# Reading a Protein Interface: A Minibinder Against a Bacterial DNA Repair Protein

One arginine makes a good landmark on this target. It is large and positively charged, it sits at the start of a helix, and a binder can approach it in three ways: by pairing it with an acid, by packing against its long side chain, or by hydrogen bonding to it. The target is a bacterial methylated-DNA--protein-cysteine methyltransferase, a repair protein that takes alkyl groups off damaged DNA and onto one of its own cysteines. Its partner here is a minibinder of 64 residues.

Target sequence: MLTLFMDKLATPLGDLLLVADEQGNLRSVEWLEFKERMDRLLGLHYGRQGVELREARDPHGLTRALADYFDGNLGIIDTLPTATGGTEFQRQVWAALRTIPCGETLSYGALAQRLGRPGASRAVGAANGANPISIVVPCHRVIGSAGVLTGYAGGVTRKAWLLRHEGASLRQNQQQLNLI

Starting binder sequence: ETPKDILYELLKDNLESALEGDEPYSKDEIDALYELAIYYYKNGKVTKERFNILIALIRELEAQ

The two are predicted to dock like this:
């Protein structure tokens, strides 16, 4: 049985859900309009052991930390602990995403090269799209195709906003805006 | 729709679309697809019948 704590944060991009475990690790970050996707992923990764989801206020200070990111403390998301399920490859991709500095982007191919798997850009793109922890695991910093498991998560408008908020170069921002 | 149905249908549709494409998948990409299908099966998100369908599609893709 895994006890999880959910809170909601209003942002300029809409309401954001966050889910943390008892140890203060983020397990999910997802836009409210995609709550069904969040529930599906929590069920995929943790449903075998059972999940008890409770509403909570600012679990482990994580809601405030995410609010601080939107208020301009861009580096705070690098400090937030995460825990994921997923395949070994997915976890390797999600860990590699967190190595992309704020204000920078990589192509799927460049990320695949960083992983030591230069022929795996499509698989990297699929794993990027399966990311359960938006923003904190910064899938928005990778340019390329949308995810594999569901249609659209986060949206082109949100991706562009996050990159601009992080100070990514105009040329790189334009390239990402043209990928959809 | 149930979570099992959606996960299976999305992966199956992606594999069928991949089979219509011209570019071969790398070994790393094929391995990731096998790993994902096995992960769905081990977590009870696809039946054995649906798992076998996914494996057959991945084998077709690998043979390209």
């Amino acid at each position: 049985m895994l006890t999880l704590f959910m809170d909601k944060l209003a942002t300029p991009l809409g309401d954001l859900l966050l889910v943390a475990d008892e140890q203060g690790n983020l397990r999910s970050v997802e836009w409210l309009e995609f709550k069904e996707r969040m529930d599906r992923l929590l069920g995929l990764h943790y449903g075998r052991q059972g999940v008890e989801l409770r509403e909570a206020r600012d679990p482990h200070g994580l809601t405030r930390a995410l609010a601080d990111y939107f208020d301009g403390n861009l580096g705070i998301i690098d400090t937030l602990p995460t825990a994921t399920g997923g395949t070994e490859f997915q976890r390797q991709v999600w860990a590699a995403l967190r190595t992309i500095p704020c204000g920078e982007t990589l192509s799927y191919g460049a990320l695949a090269q960083r992983l030591g798997r230069p022929g795996a850009s499509r698989a990297v793109g699929a794993a990027n799209g399966a990311n359960p922890i938006s923003i904190v695991v910064p899938c928005h910093r990778v340019i390329g195709s949308a995810g594999v498991l569901t249609g659209y998560a986060g949206g082109v408008t949100r991706k562009a906003w996050l990159l601009r908020h992080e100070g990514a170069s105009l040329r790189q921002n334009q390239q990402q805006l043209n990928l959809i | 729709e149930t979570p099992k149905d959606i996960l299976y249908e999305l992966l199956k549709d992606n594999l069928e679309s991949a089979l219509e494409g011209d570019e071969p998948y790398s070994k790393d990409e094929i391995d990731a697809l096998y790993e994902l299908a096995i992960y769905y099966y081990k977590n009870g998100k696809v039946t054995k019948e649906r798992f076998n369908i996914l494996i057959a599609l991945i084998r077709e893709l690998e043979a390209q």

Every structure described here, and every gain, loss or tie, is a computational estimate and not a measurement.

The landmark is the target's Arg122. In the starting model, the binder's Glu29 forms a salt bridge with it, Tyr25 packs against it, and the backbone of Pro24 hydrogen bonds to it. Nearby, the binder's Asp28 pairs with the target's Arg117. Further along, binder helix 2 passes the target's Phe89 and Thr87 and reaches Leu44, while binder helix 1 lies near the target's Arg40.

Each step below asks what a substitution does to the best design so far, which at first is the starting design. Try to answer before reading on.

## Step 1: L10R

What happens when Leu10, in the binder's first helix, becomes arginine?

Prediction: the effect is strongly negative, and the starting design remains the best design so far. Leu10 has only a marginal contact with the target's Leu149, so little is lost there. The model finds no dependable placement for the variant, which means its new contacts cannot be read. One plausible reason is charge, since this helix runs close to the target's Arg40 and a second arginine would be repelled by it.

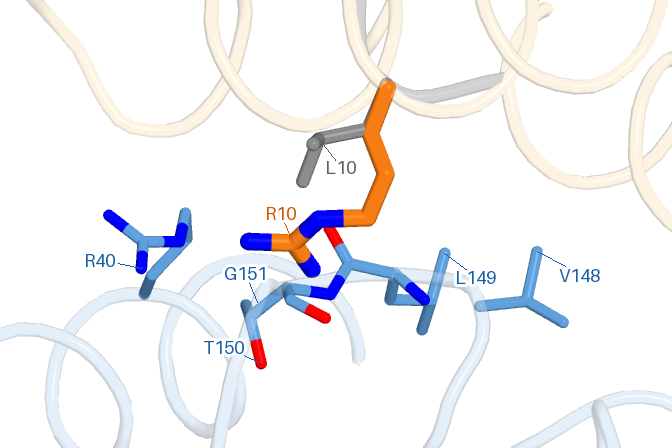
Close-up of L10R laid onto the earlier design's pose, with the old side chain in gray, the new one in orange and target residues including Arg40 and Leu149 in blue. These views use one predicted model apiece and draw its polar contacts as dashes; the text goes by what most predictions agree on, which may be fewer bonds.

## Step 2: E29D

What if Glu29, in the binder's second helix, becomes aspartate, which has the same charge but is one carbon shorter?

Prediction: the calculation favors the substitution, and it is carried forward. Glu29 packs on the target's Ala120, Arg122 and Ala123, hydrogen bonds to the backbone of Ser121 and Arg122, and holds the salt bridge to Arg122. Asp29 keeps that salt bridge and the packing on Ala120 and Arg122, but its hydrogen bond now goes to the backbone of Ala123. The neighboring Asp28 also comes to pack on Ala120. These contacts are traded more than gained, so they do not clearly explain the improvement.

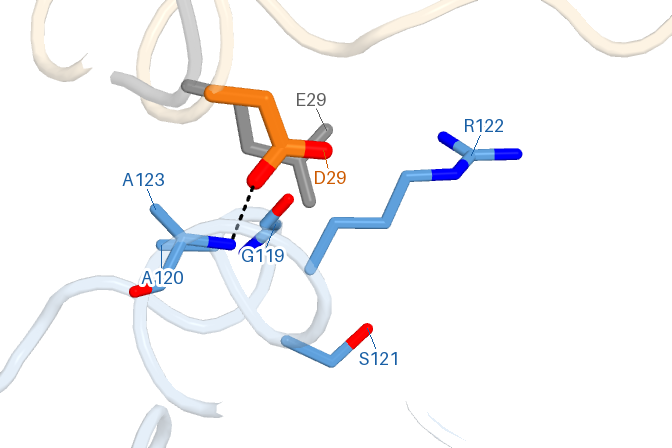
Close-up of E29D beside the target's Ala120, Arg122 and Ala123.

## Step 3: L10R + N43K

Arginine returns at position 10, this time together with lysine in place of Asn43, near the end of helix 2. How does the pair fare?

Prediction: the model rates the pair more likely to bind than the best design so far, and both substitutions are kept. Asn43 has only slight contact with the target's Leu44, His45 and Arg48. Lys43 packs on Leu44, and its side chain hydrogen bonds to the backbone of His45. Arg10, by contrast, sits near the target's Arg40 with the same charge, and Glu35 loses its hydrogen bond to Thr87. The visible gains are at Lys43, perhaps because its longer side chain reaches further. Still, N43K is not tested alone, so the credit stays with the pair.

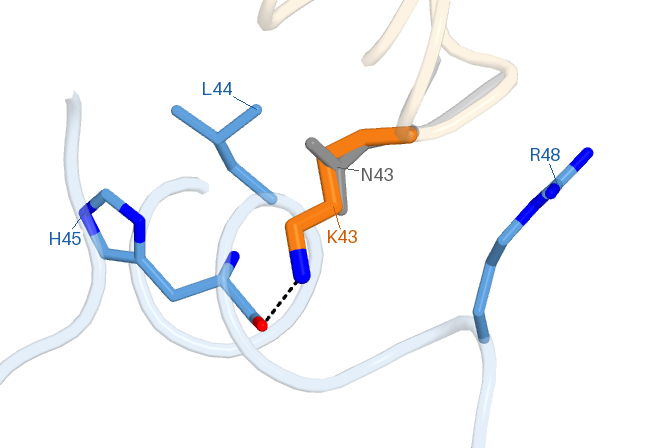
Close-up of N43K beside the target's Leu44, His45 and Arg48.

## Step 4: L11M + D29E + K45F

Three substitutions arrive together: methionine for Leu11 in helix 1, glutamate restored at position 29, and phenylalanine for Lys45 in the loop after helix 2. What does the combination do?

Prediction: the effect is strongly positive, and all three are carried forward. Position 11 has no lasting contact with the target before or after. Glu29 keeps the salt bridge to Arg122 and packs on Ala123 again, as well as on Ala120 and Arg122. Lys45 packs on Leu44 and hydrogen bonds to the backbone of Gly43; Phe45 gives up that hydrogen bond and packs on both residues. The backbone of Glu23 also gains a hydrogen bond to Arg122, while Asp28 no longer packs on Ala120. A nonpolar ring plausibly suits Leu44 better than a charged chain, but this step alone cannot divide the credit.

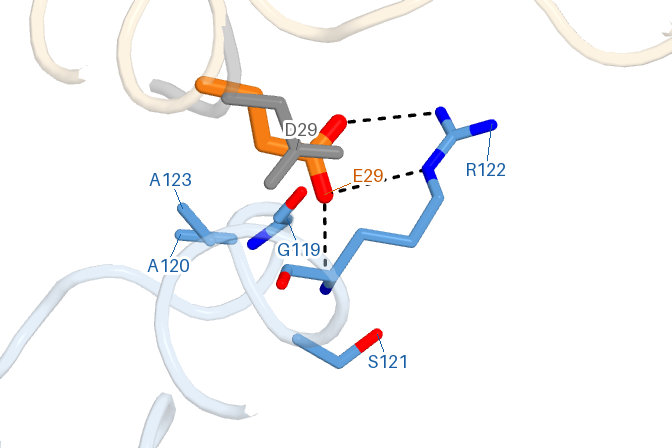
Close-up of D29E beside the target's Ala120, Arg122 and Ala123.

## Step 5: I6L + S26D + Y40F

Now Ile6 becomes leucine, Ser26 becomes aspartate and Tyr40 becomes phenylalanine. Can the interface absorb all three?

Prediction: the combination is strongly disfavored by the calculation, so the best design so far is unchanged. Before the change, Ile6 packs on the target's Arg40, Tyr40 packs on Leu44, and Ser26 both packs on Gly119 and hydrogen bonds to its backbone. Afterward the model settles on no trustworthy arrangement. Aspartate is larger than serine and charged, which may suit the spot beside Gly119 poorly, but the step does not show which substitution does the harm.

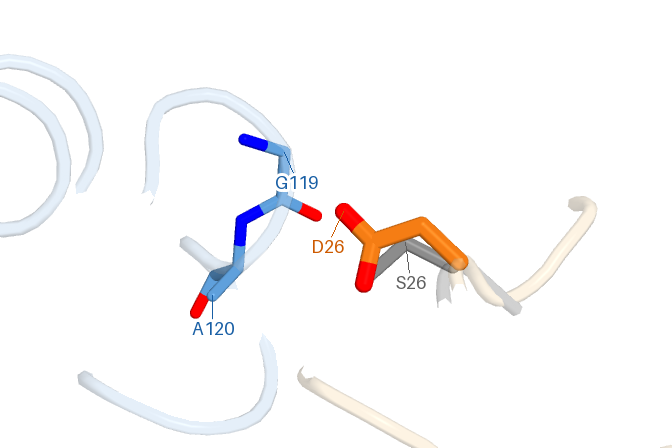
Close-up of S26D laid onto the earlier design's pose, with the target's Gly119 and Ala120.

## Step 6: D28H + Y39I

What if Asp28 becomes histidine while Tyr39, further along the same helix, becomes isoleucine?

Prediction: this pair is much less likely to bind, by the model, and it is set aside. Asp28 packs on the target's Arg117 and forms a salt bridge with it. Tyr39 packs on Leu44, His45, Gly86 and Thr87, and hydrogen bonds to His45 and to the backbone of Gly86. No reliable pose replaces these contacts. Histidine lacks aspartate's negative charge, and isoleucine's side chain cannot hydrogen bond, so either loss could matter; their shares remain unknown.

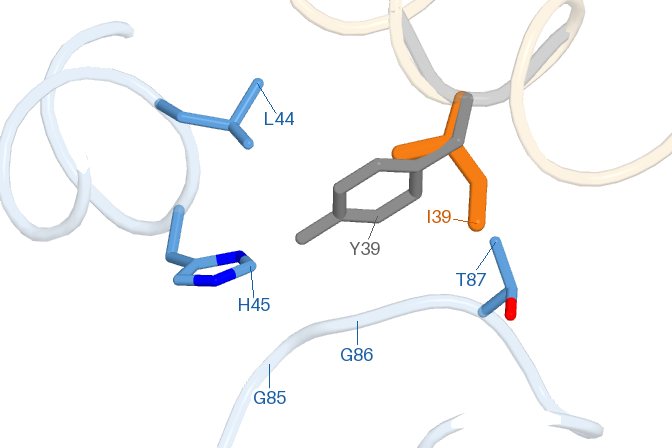
Close-up of Y39I laid onto the earlier design's pose, with the target's Leu44, His45, Gly86 and Thr87.

## Step 7: K42R

Does it matter if Lys42, in helix 2, becomes arginine?

Prediction: the effect is neutral, and the best design so far stays in place without this substitution. The contact here is a hydrogen bond from the binder's backbone at position 42 to the target's Arg48, and it is present both before and after. That fits the result, since the side chain changes while the contact does not depend on it, and the positive charge is kept as well.

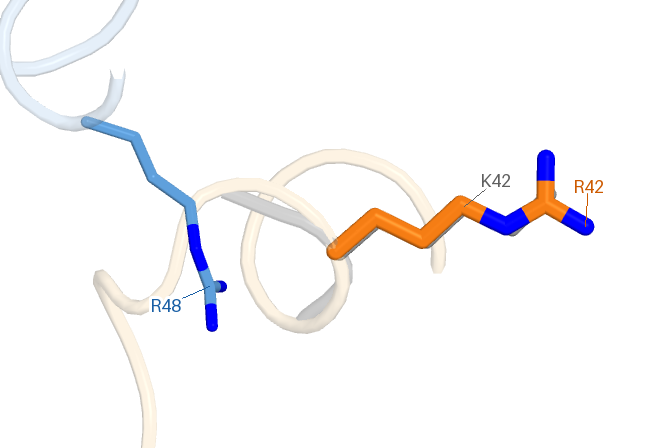
Close-up of K42R beside the target's Arg48.

## Step 8: E29Y + Y39N + F45L

Here Glu29 becomes tyrosine, Tyr39 becomes asparagine and Phe45 becomes leucine. What follows?

Prediction: the effect is strongly negative, and none of the three is kept. The earlier design has Glu29 paired with Arg122, Tyr39 spread across Leu44, His45, Gly86 and Thr87, and Phe45 packed on Gly43 and Leu44. The variant has no pose firm enough to compare with this. Tyrosine carries no negative charge to pair with Arg122, which is one likely cost among three changes that cannot be separated.

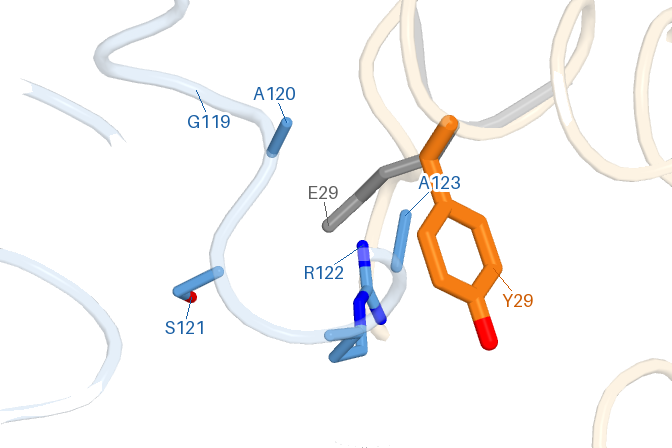
Close-up of E29Y laid onto the earlier design's pose, with the target's Ala120, Arg122 and Ala123.

## Step 9: R10T + P24A + E29K

What if Arg10 becomes threonine, Pro24 becomes alanine and Glu29 becomes lysine?

Prediction: the calculation strongly disfavors the trio, and the best design so far holds. R10T removes a positive charge from beside the target's Arg40, which might seem helpful, yet the whole combination still falls far behind. Pro24 hydrogen bonds to Arg122 through its backbone, and Glu29 forms the salt bridge to that same arginine. The model offers no secure placement for the variant. Lysine would set positive charge against positive charge at Arg122, a plausible contributor, though not an isolated one.

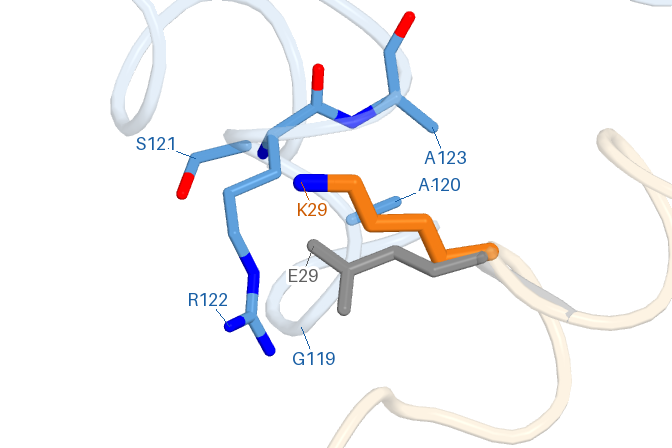
Close-up of E29K laid onto the earlier design's pose, with the target's Ala120, Arg122 and Ala123.

## Step 10: E29Q + E35D

Two glutamates in helix 2 change: Glu29 becomes glutamine and Glu35 becomes aspartate. How much does the interface notice?

Prediction: the pair is much less likely to bind, by the model, and is not carried forward. Glu29 gives the salt bridge to Arg122, and Glu35 packs on the target's Thr87 and hydrogen bonds to the backbone of Glu88 and Phe89. The new contacts are too uncertain to read. Glutamine is close to glutamate in size but uncharged, so it cannot form that salt bridge; aspartate keeps its charge but is shorter. Either could contribute.

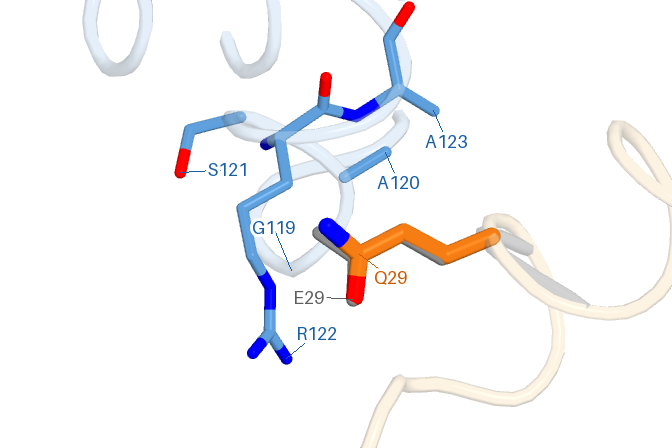
Close-up of E29Q laid onto the earlier design's pose, with the target's Ala120, Arg122 and Ala123.

## Step 11: E29D

The substitution from step 2 comes back, now alone in the current best design so far. Does aspartate at position 29 fare as it did before?

Prediction: this time the effect is negative, and Glu29 stays. Asp29 again keeps the salt bridge to Arg122, drops the packing on Ala123 and hydrogen bonds to that residue's backbone. What differs is the surroundings: Glu23 loses its backbone hydrogen bond to Arg122, and Asp28 loses its salt bridge with Arg117, though it packs on Ala120. Those neighboring losses may explain why the same substitution changes sign. Its value depends on the rest of the design.

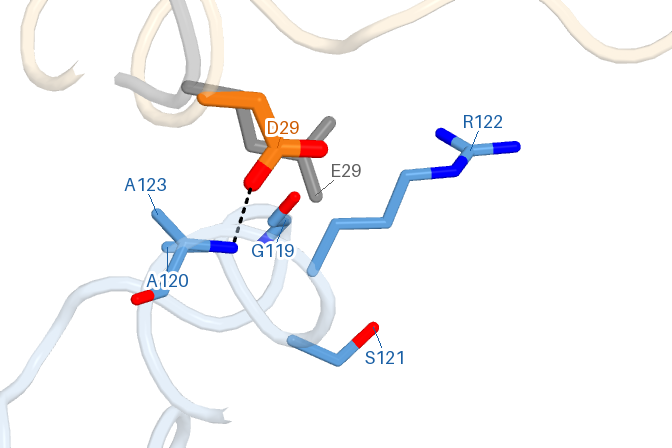
Close-up of E29D in the later design, beside the target's Ala120, Arg122 and Ala123.

## Step 12: Y40W

What if Tyr40, in helix 2, becomes the larger tryptophan?

Prediction: the substitution is disfavored by the calculation, and the best design so far is unchanged. Both Tyr40 and Trp40 pack on the target's Leu44, so the direct contact survives. Around it, though, Leu7 and Lys43 stop packing on Leu44, and Phe45 stops packing on Gly43. The bulkier ring may be crowding out neighbors that share the same small patch.

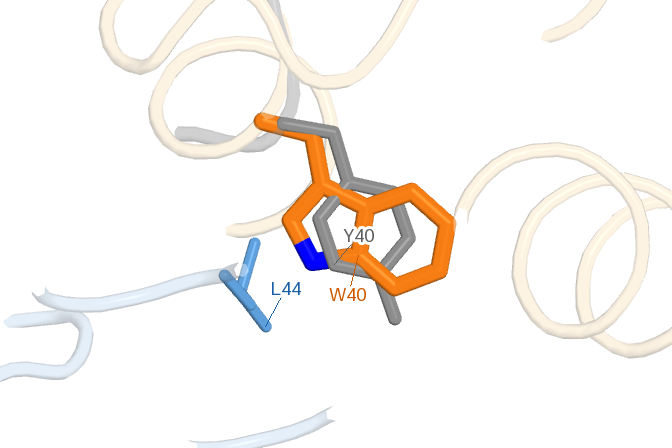
Close-up of Y40W beside the target's Leu44.

## Step 13: Y25V + E29D + E35Q

Tyr25 becomes valine, Glu29 becomes aspartate and Glu35 becomes glutamine. What does the set do?

Prediction: the effect is strongly negative, and all three are dropped. Tyr25 packs on Arg122, Glu29 pairs with it, and Glu35 serves Thr87 and the backbone of Glu88 and Phe89. No well-supported pose shows what remains. E29D alone costs less in step 11, so the extra loss probably involves the other two substitutions or the combination. Valine, for one, is smaller than tyrosine and has no aromatic ring to lay against the arginine.

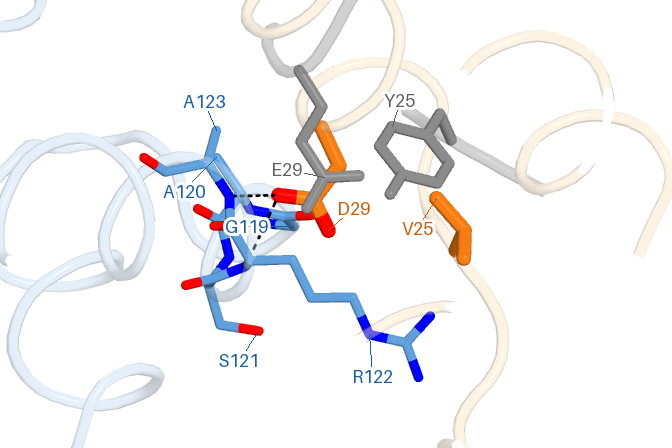
Close-up of E29D and Y25V beside the target's Ala120, Arg122 and Ala123.

## Step 14: A32M

What happens when Ala32, in the middle of the helix 2 contact, becomes methionine?

Prediction: this single substitution is much less likely to bind, by the model, and Ala32 stays. Alanine packs on the target's Phe89. With methionine, the model no longer commits to a binding arrangement. Both residues are nonpolar, so size is the likelier problem: the longer side chain may not fit where the small one does.

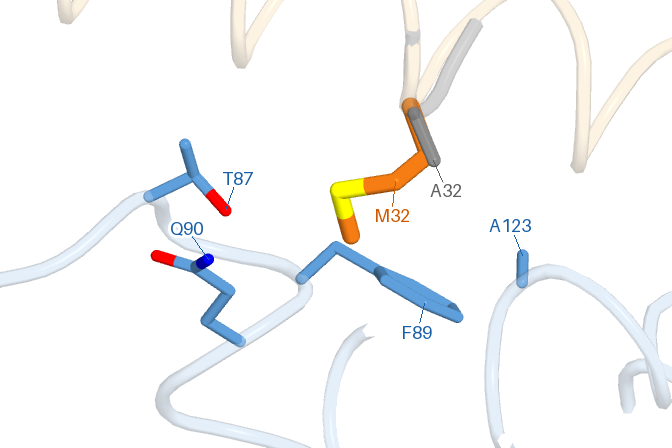
Close-up of A32M laid onto the earlier design's pose, with the target's Thr87, Phe89, Gln90 and Ala123.

## Step 15: R10A + F45H

Arg10 becomes alanine and Phe45 becomes histidine. Does relieving the charge near Arg40 help in this pairing?

Prediction: the effect is negative, and neither substitution is kept. Ala10 removes the like charge but makes no lasting contact of its own. His45 still packs on Leu44 but no longer on Gly43. Elsewhere, Pro3 stops packing on Arg40 and Ser26 on Gly119, while Leu7 gains packing on Leu41. Histidine's more polar ring may suit the Gly43 and Leu44 patch less well, but the two changes are not separated.

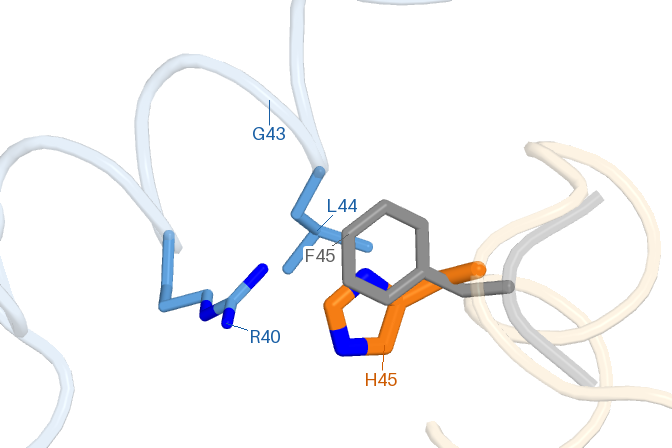
Close-up of F45H beside the target's Arg40, Gly43 and Leu44.

## Step 16: D28S + A32M

Methionine returns at position 32, joined by serine in place of Asp28. What is the result?

Prediction: the calculation strongly disfavors the pair, leaving the best design so far as it was. Asp28 forms the salt bridge with Arg117, and Ala32 packs on Phe89; the variant has no convincing pose to set against them. A32M is already strongly negative alone, so it may account for much of this. Serine has no charge to offer Arg117, but its own cost is hidden.

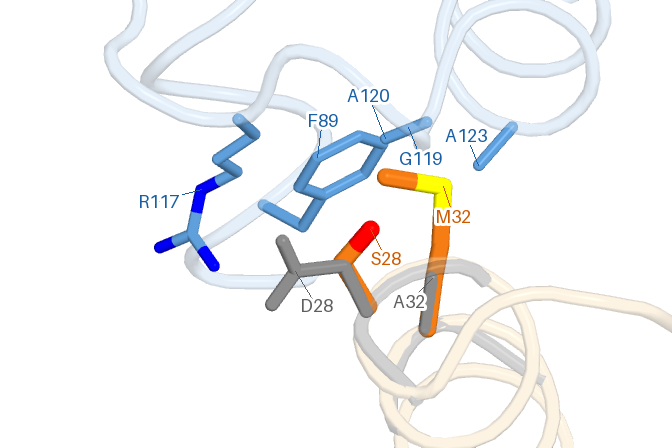
Close-up of A32M and D28S laid onto the earlier design's pose, with the target's Phe89, Arg117 and Ala120.

## Step 17: F45Y

What does one added hydroxyl do when Phe45 becomes tyrosine?

Prediction: the effect is negative, and Phe45 stays. Tyr45 still packs on Leu44 but loses the packing on Gly43. Since the two side chains differ only by that hydroxyl, its added polarity is a reasonable suspect.

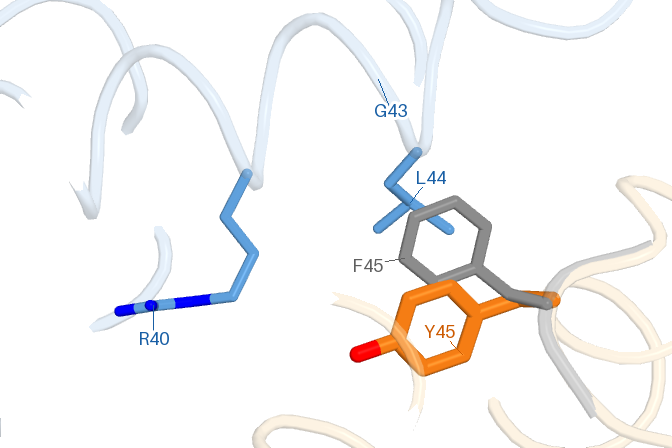
Close-up of F45Y beside the target's Arg40, Gly43 and Leu44.

## Step 18: P24D + E35K + F45E

Pro24 becomes aspartate, Glu35 becomes lysine and Phe45 becomes glutamate. How does the interface take three changes of charge?

Prediction: the combination is much less likely to bind, by the model, and is not adopted. Pro24 offers its backbone hydrogen bond to Arg122, Glu35 holds Thr87 and the backbone of Glu88 and Phe89, and Phe45 packs on Gly43 and Leu44. None of this can be followed into the variant, whose placement is unsettled. Glutamate puts a charge where a nonpolar ring had packed, one possible cost among three.

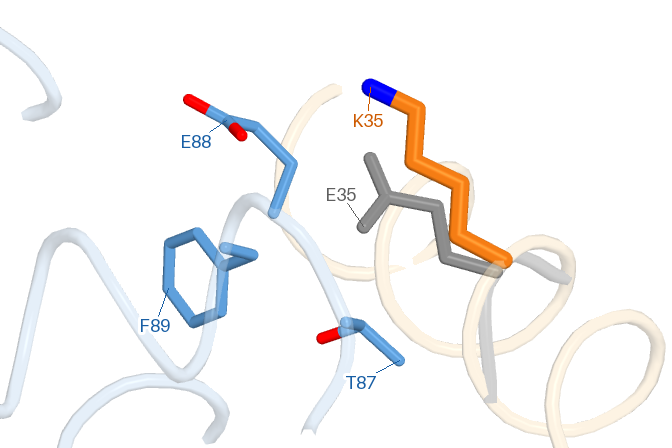
Close-up of E35K laid onto the earlier design's pose, with the target's Thr87, Glu88 and Phe89.

## The design that comes out ahead

The overall best is the design from step 4. It differs from the starting design by L10R, L11M, N43K and K45F, has its original Glu29 back, and is predicted to be far better than the start.

Final binder sequence: ETPKDILYERMKDNLESALEGDEPYSKDEIDALYELAIYYYKKGFVTKERFNILIALIRELEAQ

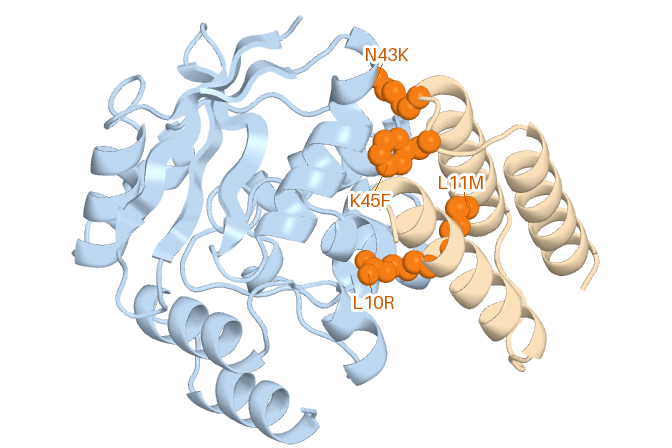
The whole final complex, with the target in pale blue, the binder in pale orange and the side chains that differ from the start as orange spheres.

## What this target wants from a binder

The predictions favor an acid facing Arg122. At position 29, glutamate is preferred in the final design, although aspartate is preferred in the starting one, so length should be judged in context. The uncharged or positive replacements there all fall far behind, but always in company. Asp28 opposite Arg117 and Glu35 beside Thr87, Glu88 and Phe89 also look worth keeping, with the same caution, because they change only in combinations.

The clearest size limit is at position 32: keep it small against Phe89, since methionine alone is strongly disfavored. Around Leu44 and Gly43, the predictions favor a phenylalanine at position 45 over a tyrosine, and a tyrosine at position 40 over a tryptophan. Tyr39, which combines packing with hydrogen bonds, is best left alone until it is tested singly.

Lys43 adds useful-looking contacts with Leu44 and His45, but it arrives with Arg10, whose closeness to Arg40 remains an unexplained feature of the best design. Position 42 tolerates lysine or arginine, as its contact comes from the backbone. In short, the predictions favor acids for the arginines at 117 and 122, a small residue by Phe89, and a nonpolar ring by Leu44, and they advise against extra bulk or polarity where the packing is already close.